# Substitutions in a nanobody directed at an actinomycete Tat pathway signal sequence domain protein

The target is a Tat pathway signal sequence domain protein from Actinomycetes. Its site comprises a largely hydrophobic helix, adjoining strand residues and loops bearing polar and acidic side chains.

Target sequence: MMVNNYGVSRRALLGVGGLMLGVGLVGCSDSEGEVDSSWESVTVGRITVSHPKEWVEKPPENENFTKNFADGPHGMQIAGHYSADTEPTLAWSVLKFMISGTFEGYHAKGYQEITIKGAAKAIKCPFDFTDKGKSARGYWLVASGVLPTEGTAIVLLRLPGDDTNLVDKVLLRCRLRRDLVSCLRWWRWR

Starting nanobody sequence: QVQLVESGGGLVQAGGSLRLSCAASGRTDSTKMMGWFRQAQGKEREFVATILLKNGNTYYTNSVKGRFTISRDDATNTVYLQMNSLKPEDTAIYYCAAGRPKLGIPPYYPSAWDYWGQGTQVTVSS

The predicted pose of the binder on its target:
């Protein structure tokens, strides 16, 4: 490990009232996340992510995803339990194999290590593609834990252009739930 | 339901080449990907390469990239593994596998695969 500041959920530390810090807290109230934005949260397996409320749920576009939200050229697809592997670059390589061919003109642009709350490792993998004759930008957001039961979750974003502000907003509202054992391994009683 | 028969194994000196074949027969309508694993003596079966039959996309384990090429003959329902620049560490029984992609189970896990051949021995002498 360790995700030092996630040995016990920060929500738990502040969550005596739960409602006071006001983002993504859905315990006795989900009002603070809902009040903050025109955004809606969704949880798929271990990953929680938000999208603008105007994005409407659609059937997943292929068997690798379990949720799909779209508004015209904008979209988000989610695979909450993509694999038991905990190396996000490995998941990214498999995604390039499995589904990159469904994008016209797919051109990968490397990856960047990033922080996703709760994830032990995370990467952002931009790519370019053509959407109905127009240039478009996609992003793989890949978040992994440390245990096979935590595995790797993936969020696919597609955008009509390069909108790093939207991507940053998604990342700020994204978190991976970890098993308590993986966060508490060093103080697990025996 | 699906039968997989490998051929083309044998003994070759380091730096040499071999081409393995895997012929698929039976009820292959649900088989969407084919691939190769290998198992060296005393080790677990490990992933080598795969090909998606719909679009020809391929994926390789790192130790074989640039040396091995997986391909398919659509007419004969056969996949091939062209192995070039062989090394002694490539010595193994090579198994053909077939199945359909499964959400949450990447192709490098043996559990991703529905059908297996009986294997063909490849031995690379130094």
């Amino acid at each position: 490990m360790m995700v030092n500041n996630y040995g016990v959920s920060r929500r738990a530390l502040l969550g005596v009232g739960g409602l006071m810090l006001g983002v993504g807290l859905v315990g006795c109230s989900d009002s603070e996340g809902e009040v903050d934005s025109s955004w809606e949260s969704v949880t798929v397996g271990r990953i929680t992510v938000s999208h603008p409320k105007e994005w409407v749920e659609k059937p997943p576009e292929n068997e690798n995803f379990t949720k799909n939200f779209a508004d015209g050229p904008h979209g988000m697809q989610i695979a909450g339990h993509y694999s038991a592997d905990t190396e996000p670059t490995l998941a990214w390589s498999v995604l390039k194999f499995m589904i990159s061919g469904t994008f016209e003109g797919y051109h990968a642009k490397g990856y960047q290590e990033i922080t996703i709350k709760g994830a032990a490792k995370a990467i952002k993998c931009p790519f370019d593609f053509t959407d109905k004759g127009k240039s478009a930008r996609g992003y793989w957001l890949v978040a992994s834990g440390v245990l096979p039961t935590e595995g790797t979750a993936i969020v696919l974003l597609r955008l009509p252009g390069d909108d790093t502000n939207l991507v940053d907003k998604v990342l700020l509202r994204c978190r991976l739930r970890r098993d308590l054992v993986s966060c508490l391994r060093w103080w697990r009683w025996r | 339901q699906v039968q997989l028969v490998e051929s083309g194994g044998g003994l070759v000196q380091a730096g040499g080449s071999l081409r393995l074949s895997c012929a698929a027969s039976g009820r292959t309508d649900s088989t969407k990907m084919m691939g190769w694993f290998r198992q060296a003596q005393g080790k677990e079966r490990e992933f080598v390469a795969t090909i998606l039959l719909k679009n020809g996309n391929t994926y390789y384990t790192n130790s074989v990239k640039g040396r091995f090429t997986i391909s398919r003959d659509d007419a004969t329902n056969t996949v091939y593994l062209q192995m070039n620049s062989l090394k002694p560490e490539d010595t193994a029984i090579y198994y053909c596998a077939a199945g359909r992609p499964k959400l949450g189970i990447p192709p490098y896990y043996p559990s991703a695969w529905d059908y297996w051949g009986q294997g063909t021995q490849v031995t690379v002498s130094s």

All structures and binding effects described here are computed, not measured. Numbering is sequential along each chain and follows no antibody scheme.

Initially, the nanobody's CDR2 gathers around target Phe97, while CDR3 reaches from target Val94 and Met98 into the neighbouring loops. Each variant is compared with the working design, the best so far.

## p.Tyr108Phe and p.Tyr109Arg

In CDR3, Tyr108 lies against target Leu90 and Val94, and Tyr109 hydrogen-bonds to target Asp85. In this model, p.Tyr108Phe with p.Tyr109Arg appears to leave the nanobody worse at binding. No reliable complex emerges, and neither substitution can be blamed individually. The starting design is retained.

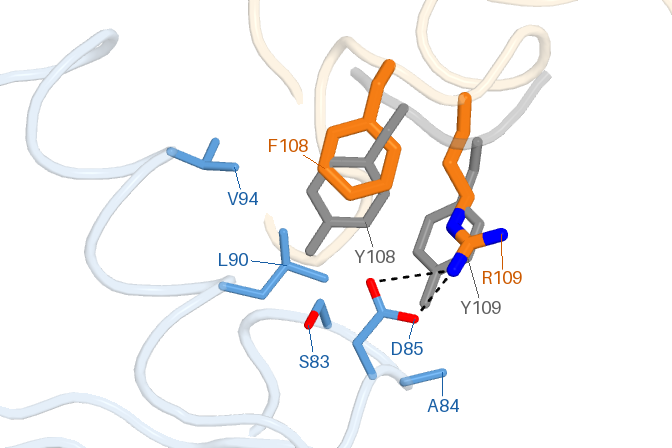
Substitutions p.Tyr108Phe and p.Tyr109Arg near target Asp85, Leu90 and Val94, with old side chains gray, new ones orange and target residues blue. In every panel, a dashed line is a polar contact in that particular model; the text counts only contacts that most of the models share.

## p.Gly99Ser

Gly99 of CDR3 has no persistent contact with the target. In the p.Gly99Ser variant, predicted binding is greatly enhanced, and it becomes the working design.

Ser99 makes no persistent contact either, but the nanobody shifts. Its Asn55 and Asn57 gain hydrogen bonds to target Ser100, while Asn57 loses its bond to the target Phe97 backbone. Binder Leu52 and Tyr59 leave target Met98 and Ser93, respectively. Serine is less flexible than glycine and may act indirectly by shaping CDR3.

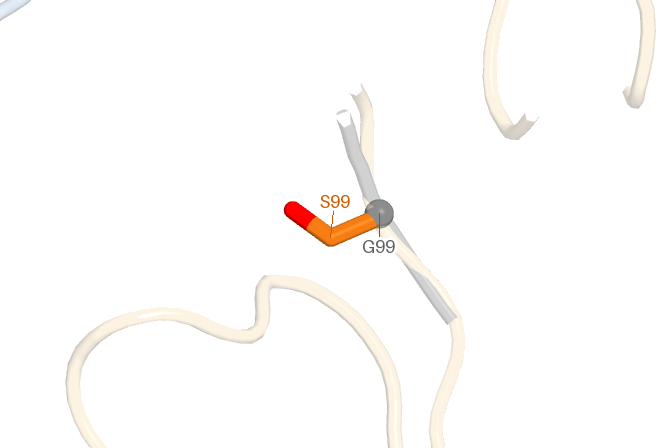
Substitution p.Gly99Ser, with the old binder laid onto the new pose and no target residue near enough to draw.

## p.Met33Leu and p.Leu52Lys

Met33 of CDR1 touches target Met98, and Leu52 of CDR2 touches target Phe97. Engineered into the working design, p.Met33Leu and p.Leu52Lys are predicted to tighten binding, and both are carried forward.

Leu33 contacts target Phe97 as well as Met98. Lys52 still lies against target Phe97 and adds hydrogen bonds to the backbone of target Met98 and Ser100. Lysine probably suits this helix end because its hydrocarbon stem can pack while its amine reaches carbonyl oxygens. CDR3 also gains contacts with target Asn62 and Glu63, including a backbone hydrogen bond from binder Gly104. The contributions of the two substitutions cannot be separated.

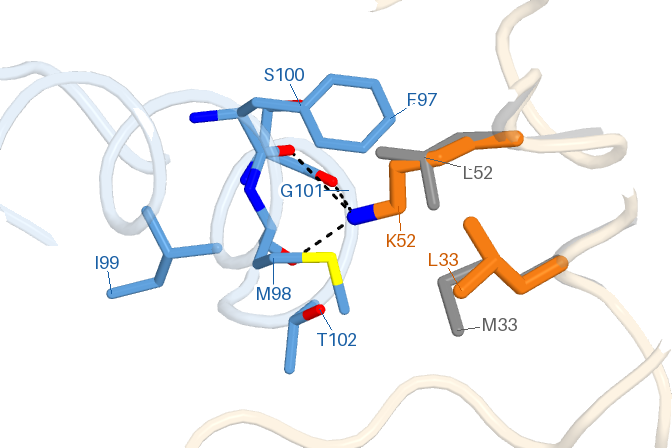
Substitutions p.Met33Leu and p.Leu52Lys beside target Phe97, Met98 and Ser100.

## p.Tyr108Asn

Binder Tyr108 now rests against target Val94. Should p.Tyr108Asn be made, recognition of the target is expected to deteriorate sharply, so tyrosine stays.

Asn108 still touches target Val94 and gains a hydrogen bond to target Asp85, but CDR3 contacts rearrange and binder Arg100 loses its salt bridge to target Glu63. The aromatic ring may support the loop in a way that a small amide cannot.

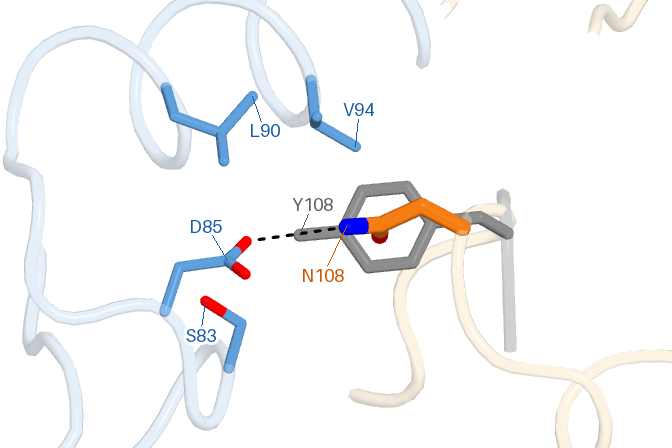
Substitution p.Tyr108Asn with target Asp85, Leu90 and Val94.

## p.Tyr59Ile

Tyr59 of CDR2 spans target Val94 and Phe97. After p.Tyr59Ile, the modelled interface is plausibly much less stable, and the substitution is dropped. Ile59 reaches only target Phe97, suggesting that hydrophobicity is insufficient without the ring's reach across neighbouring helical turns.

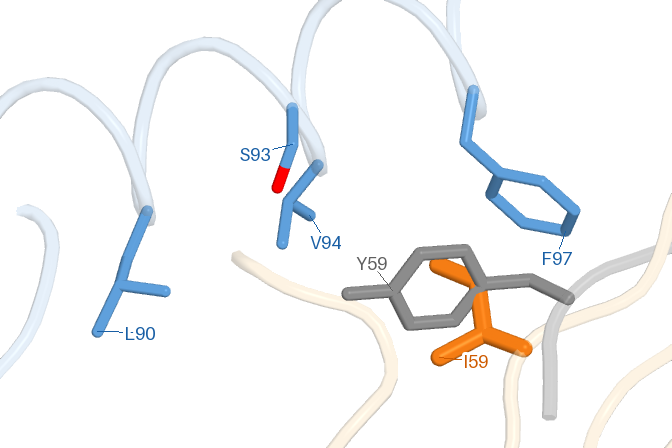
Substitution p.Tyr59Ile facing target Val94 and Phe97.

## p.Gly104Ala and p.Pro106Gly

In CDR3, Gly104 forms a backbone-to-backbone hydrogen bond with target Glu63, and Pro106 lies against target Tyr82. The variant combining p.Gly104Ala and p.Pro106Gly is predicted to be strongly affinity-lowering and is set aside.

It cannot be placed reliably on the target. Adding a methyl group at one position and removing a rigid ring at the other could each disturb the loop.

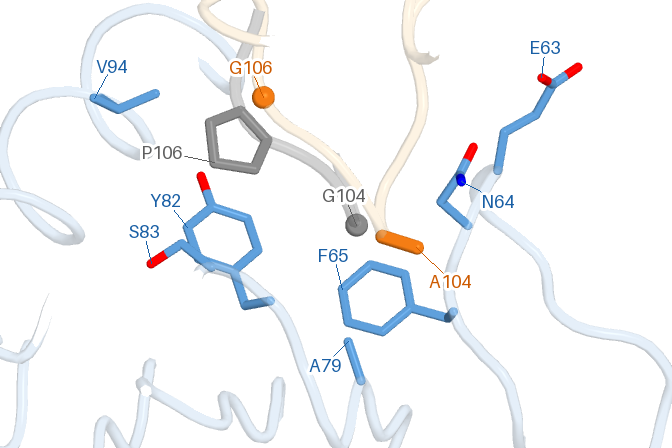
The p.Gly104Ala and p.Pro106Gly variant laid onto the earlier pose, near target Glu63, Asn64 and Tyr82.

## p.Lys102Arg and p.Gly104Ser

Lys102 of CDR3 packs against target Glu63 and forms a salt bridge with it, while binder Gly104 bonds to its backbone. In this model, p.Lys102Arg with p.Gly104Ser appears to leave the nanobody far worse at binding, and neither is kept.

Arg102 preserves the salt bridge but not the packing. Ser104 engages target Asn64 instead of Glu63, and binder Leu103 trades target Asn62 for Asn64. The loop seems to settle less favorably, although either substitution could be responsible.

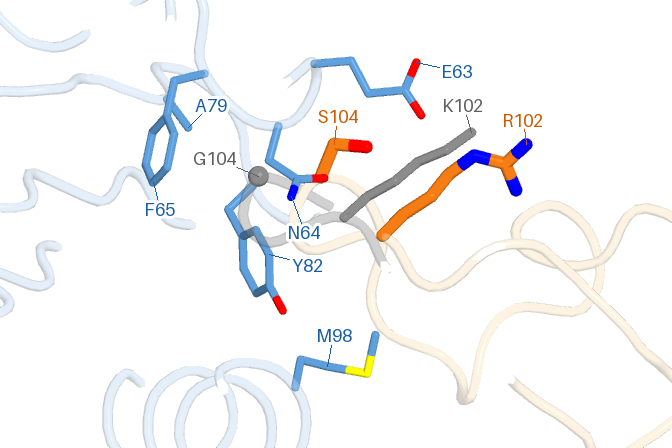
Substitutions p.Lys102Arg and p.Gly104Ser beside target Glu63, Asn64 and Phe65.

## p.Asn55Gly and p.Lys102Leu

Asn55 of CDR2 only grazes target Ser100 and Gly101, whereas binder Lys102 pairs with target Glu63. With p.Asn55Gly and p.Lys102Leu, predicted binding is greatly diminished, and the working design stands.

No dependable binding geometry is found. Leucine cannot form the salt bridge, which offers one explanation, but added flexibility in CDR2 may also contribute.

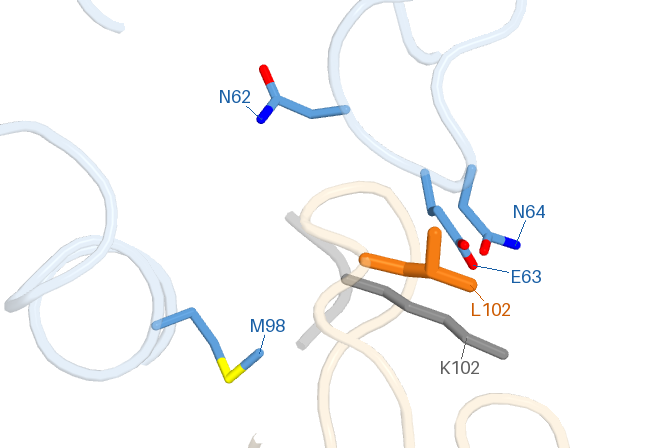
Substitution p.Lys102Leu, with the variant laid onto the earlier pose near target Asn62, Glu63 and Asn64.

## p.Tyr109Arg

Binder Tyr109 now contacts target Ser83 and hydrogen-bonds to the backbone of target Ala84. Introduced alone into the working design, p.Tyr109Arg markedly loosens predicted binding and is not retained.

Arg109 bonds instead to the backbone of target His81 and Tyr82, and binder Leu103 loses contact with target Asn62. The new bonds apparently do not compensate for the ring's lost packing.

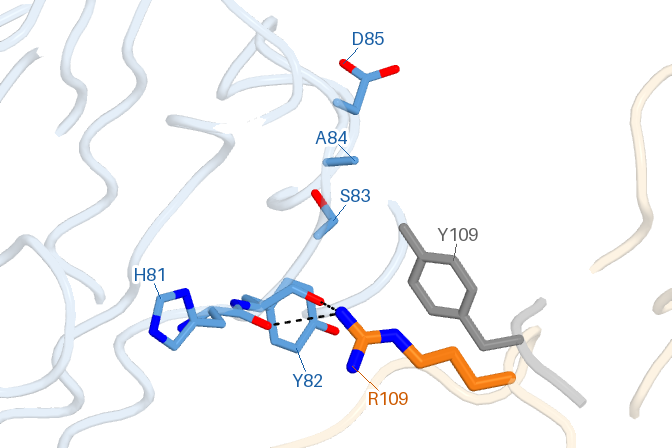
Substitution p.Tyr109Arg alongside target His81 to Asp85.

## p.Gly104Lys

Binder Gly104 meets target Glu63 through its backbone. Should p.Gly104Lys be made, recognition is expected to deteriorate severely, so glycine remains. The variant has no trustworthy pose; a long side chain may crowd the adjacent target loop or disfavor the backbone shape that glycine allows.

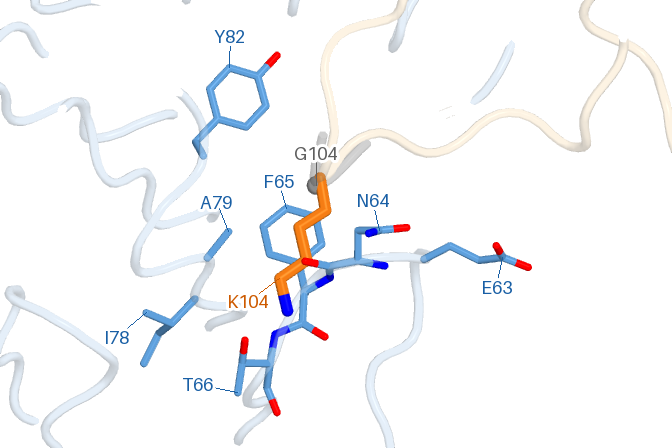
The p.Gly104Lys variant laid onto the earlier pose, among target Glu63, Phe65 and Tyr82.

## p.Gly104Asp

Substitution p.Gly104Asp replaces the same backbone partner of target Glu63 with a short acidic residue. The modelled interface is plausibly far less stable, and the variant is discarded.

Again, no convincing complex forms. Since opposite charges both fare badly, limited space or backbone geometry is a likelier explanation than charge alone. The paired variants containing alanine or serine here are consistent with that reading.

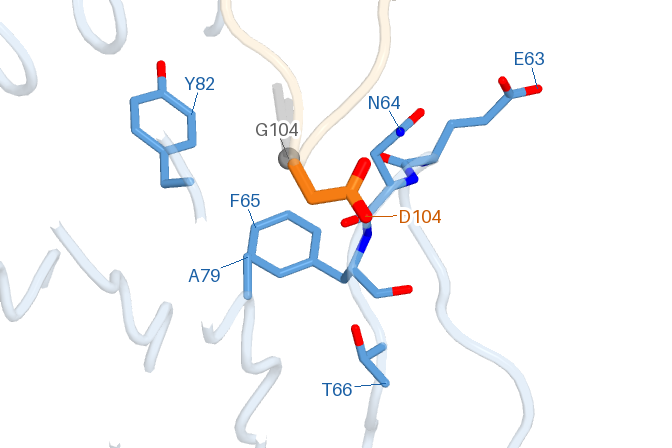
The p.Gly104Asp variant laid onto the earlier pose, among target Glu63, Asn64 and Tyr82.

## p.Asn57Ser

Asn57 of CDR2 touches target Phe97 and hydrogen-bonds to target Ser100. Variant p.Asn57Ser is predicted to be roughly affinity-preserving, and without a clear gain the working design keeps asparagine. Ser57 maintains the packing but loses the hydrogen bond, which suggests that this bond contributes little.

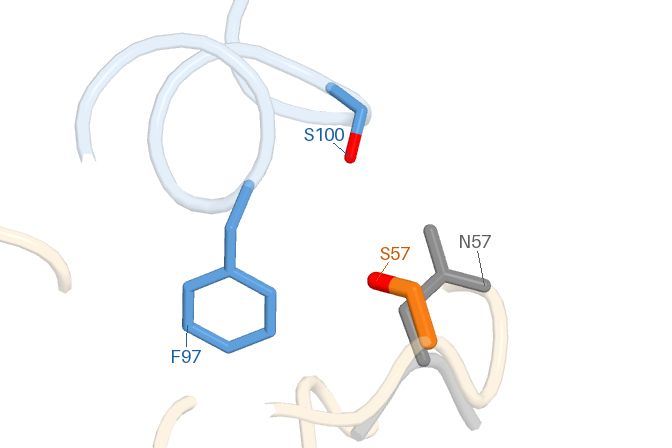
Substitution p.Asn57Ser with target Phe97 and Ser100.

## p.Thr50Arg

Thr50 of CDR2 also sits against target Phe97. In this model, p.Thr50Arg appears to leave the nanobody much worse at binding, and threonine is kept. The variant's placement is uncertain, but a long, charged side chain probably fits poorly where compact threonine meets the aromatic ring.

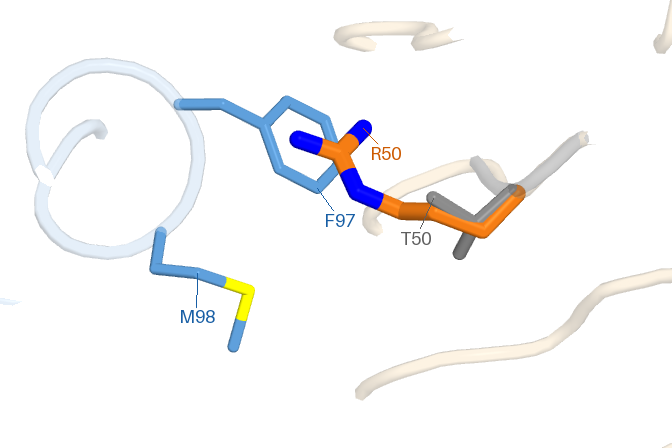
The p.Thr50Arg variant laid onto the earlier pose, beside target Phe97 and Met98.

## p.Pro106Val

Binder Pro106 rests on target Tyr82. In the p.Pro106Val variant, computed binding is greatly diminished, so proline stays. No contacts can be assigned with confidence. Valine is similarly small and nonpolar, so proline's backbone constraint may be what matters, a view compatible with the earlier variant containing p.Pro106Gly.

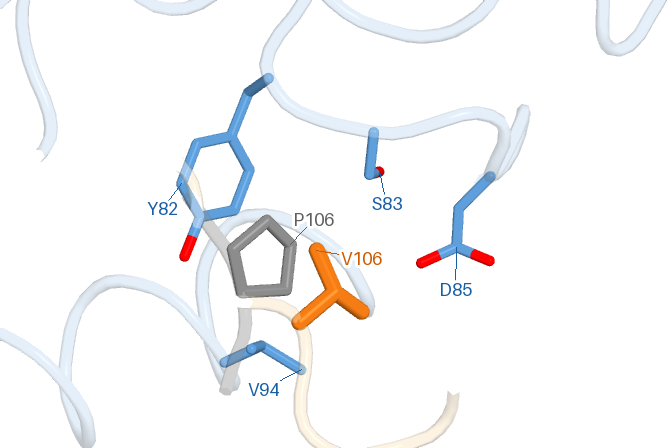
Substitution p.Pro106Val near target Tyr82, Ser83 and Val94.

## p.Arg100His and p.Leu103His

In CDR3, Arg100 forms a salt bridge with target Glu63, and Leu103 nestles among target Asn62, Phe65, Met98, Ile99 and Trp140. Engineered into the working design, p.Arg100His and p.Leu103His are predicted to loosen binding greatly, and neither is adopted.

The complex is not reliably defined. Histidine, being mostly neutral yet polar, could both weaken the charge pairing and suit the hydrophobic pocket poorly; this variant does not distinguish the two effects.

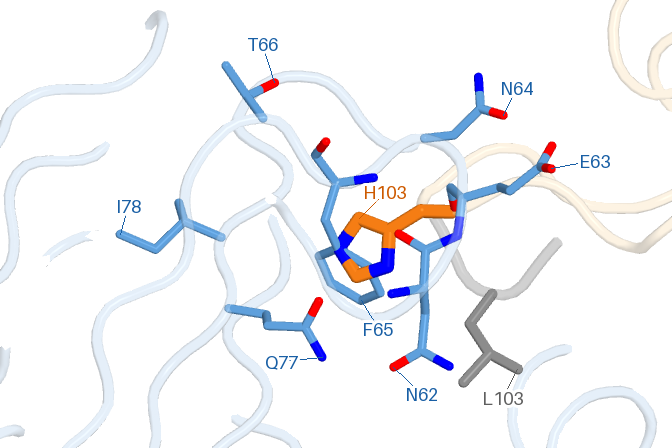
Substitution p.Leu103His, with the variant laid onto the earlier pose near target Asn62, Glu63 and Phe65.

## The design carrying p.Met33Leu, p.Leu52Lys and p.Gly99Ser

The best design overall combines these three substitutions. It is predicted to bind far better than the starting nanobody, with a confidently modelled interface.

Final sequence: QVQLVESGGGLVQAGGSLRLSCAASGRTDSTKLMGWFRQAQGKEREFVATIKLKNGNTYYTNSVKGRFTISRDDATNTVYLQMNSLKPEDTAIYYCAASRPKLGIPPYYPSAWDYWGQGTQVTVSS

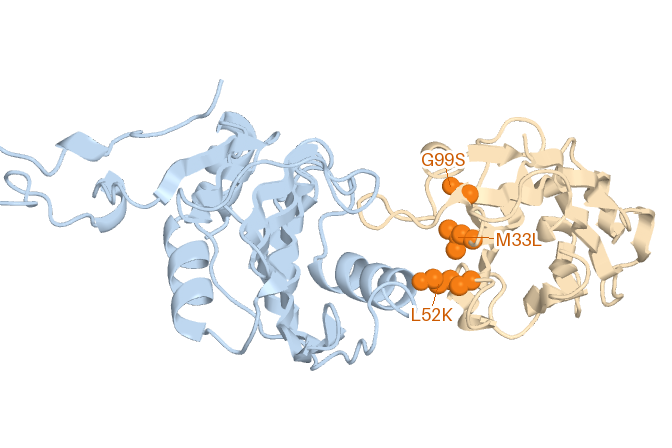
The whole final complex, with the target pale blue, the binder pale orange and the side chains that differ from the start as orange spheres.

Along the target helix, the predictions favor a binder that surrounds Phe97 and covers Val94 and Met98. On the nanobody, this means compact Thr50, aromatic Tyr59 and Tyr108, and nonpolar Leu33 together with Lys52, which reaches the target backbone. Binder position 57 accepts asparagine or serine.

In CDR3, they favor serine over glycine at position 99, despite its lack of steady contact. The preferred loop presents basic Arg100 and Lys102 to target Glu63 and Leu103 to the hydrophobic pocket, although these binder positions are tested only in paired substitutions. It also keeps Gly104, rigid Pro106 and aromatic Tyr109 against the target loops. The predictions argue against any side chain at binder position 104, a bulky charged residue at 50, and exchanging the interface tyrosines for nonaromatic residues, even when these offer new hydrogen bonds.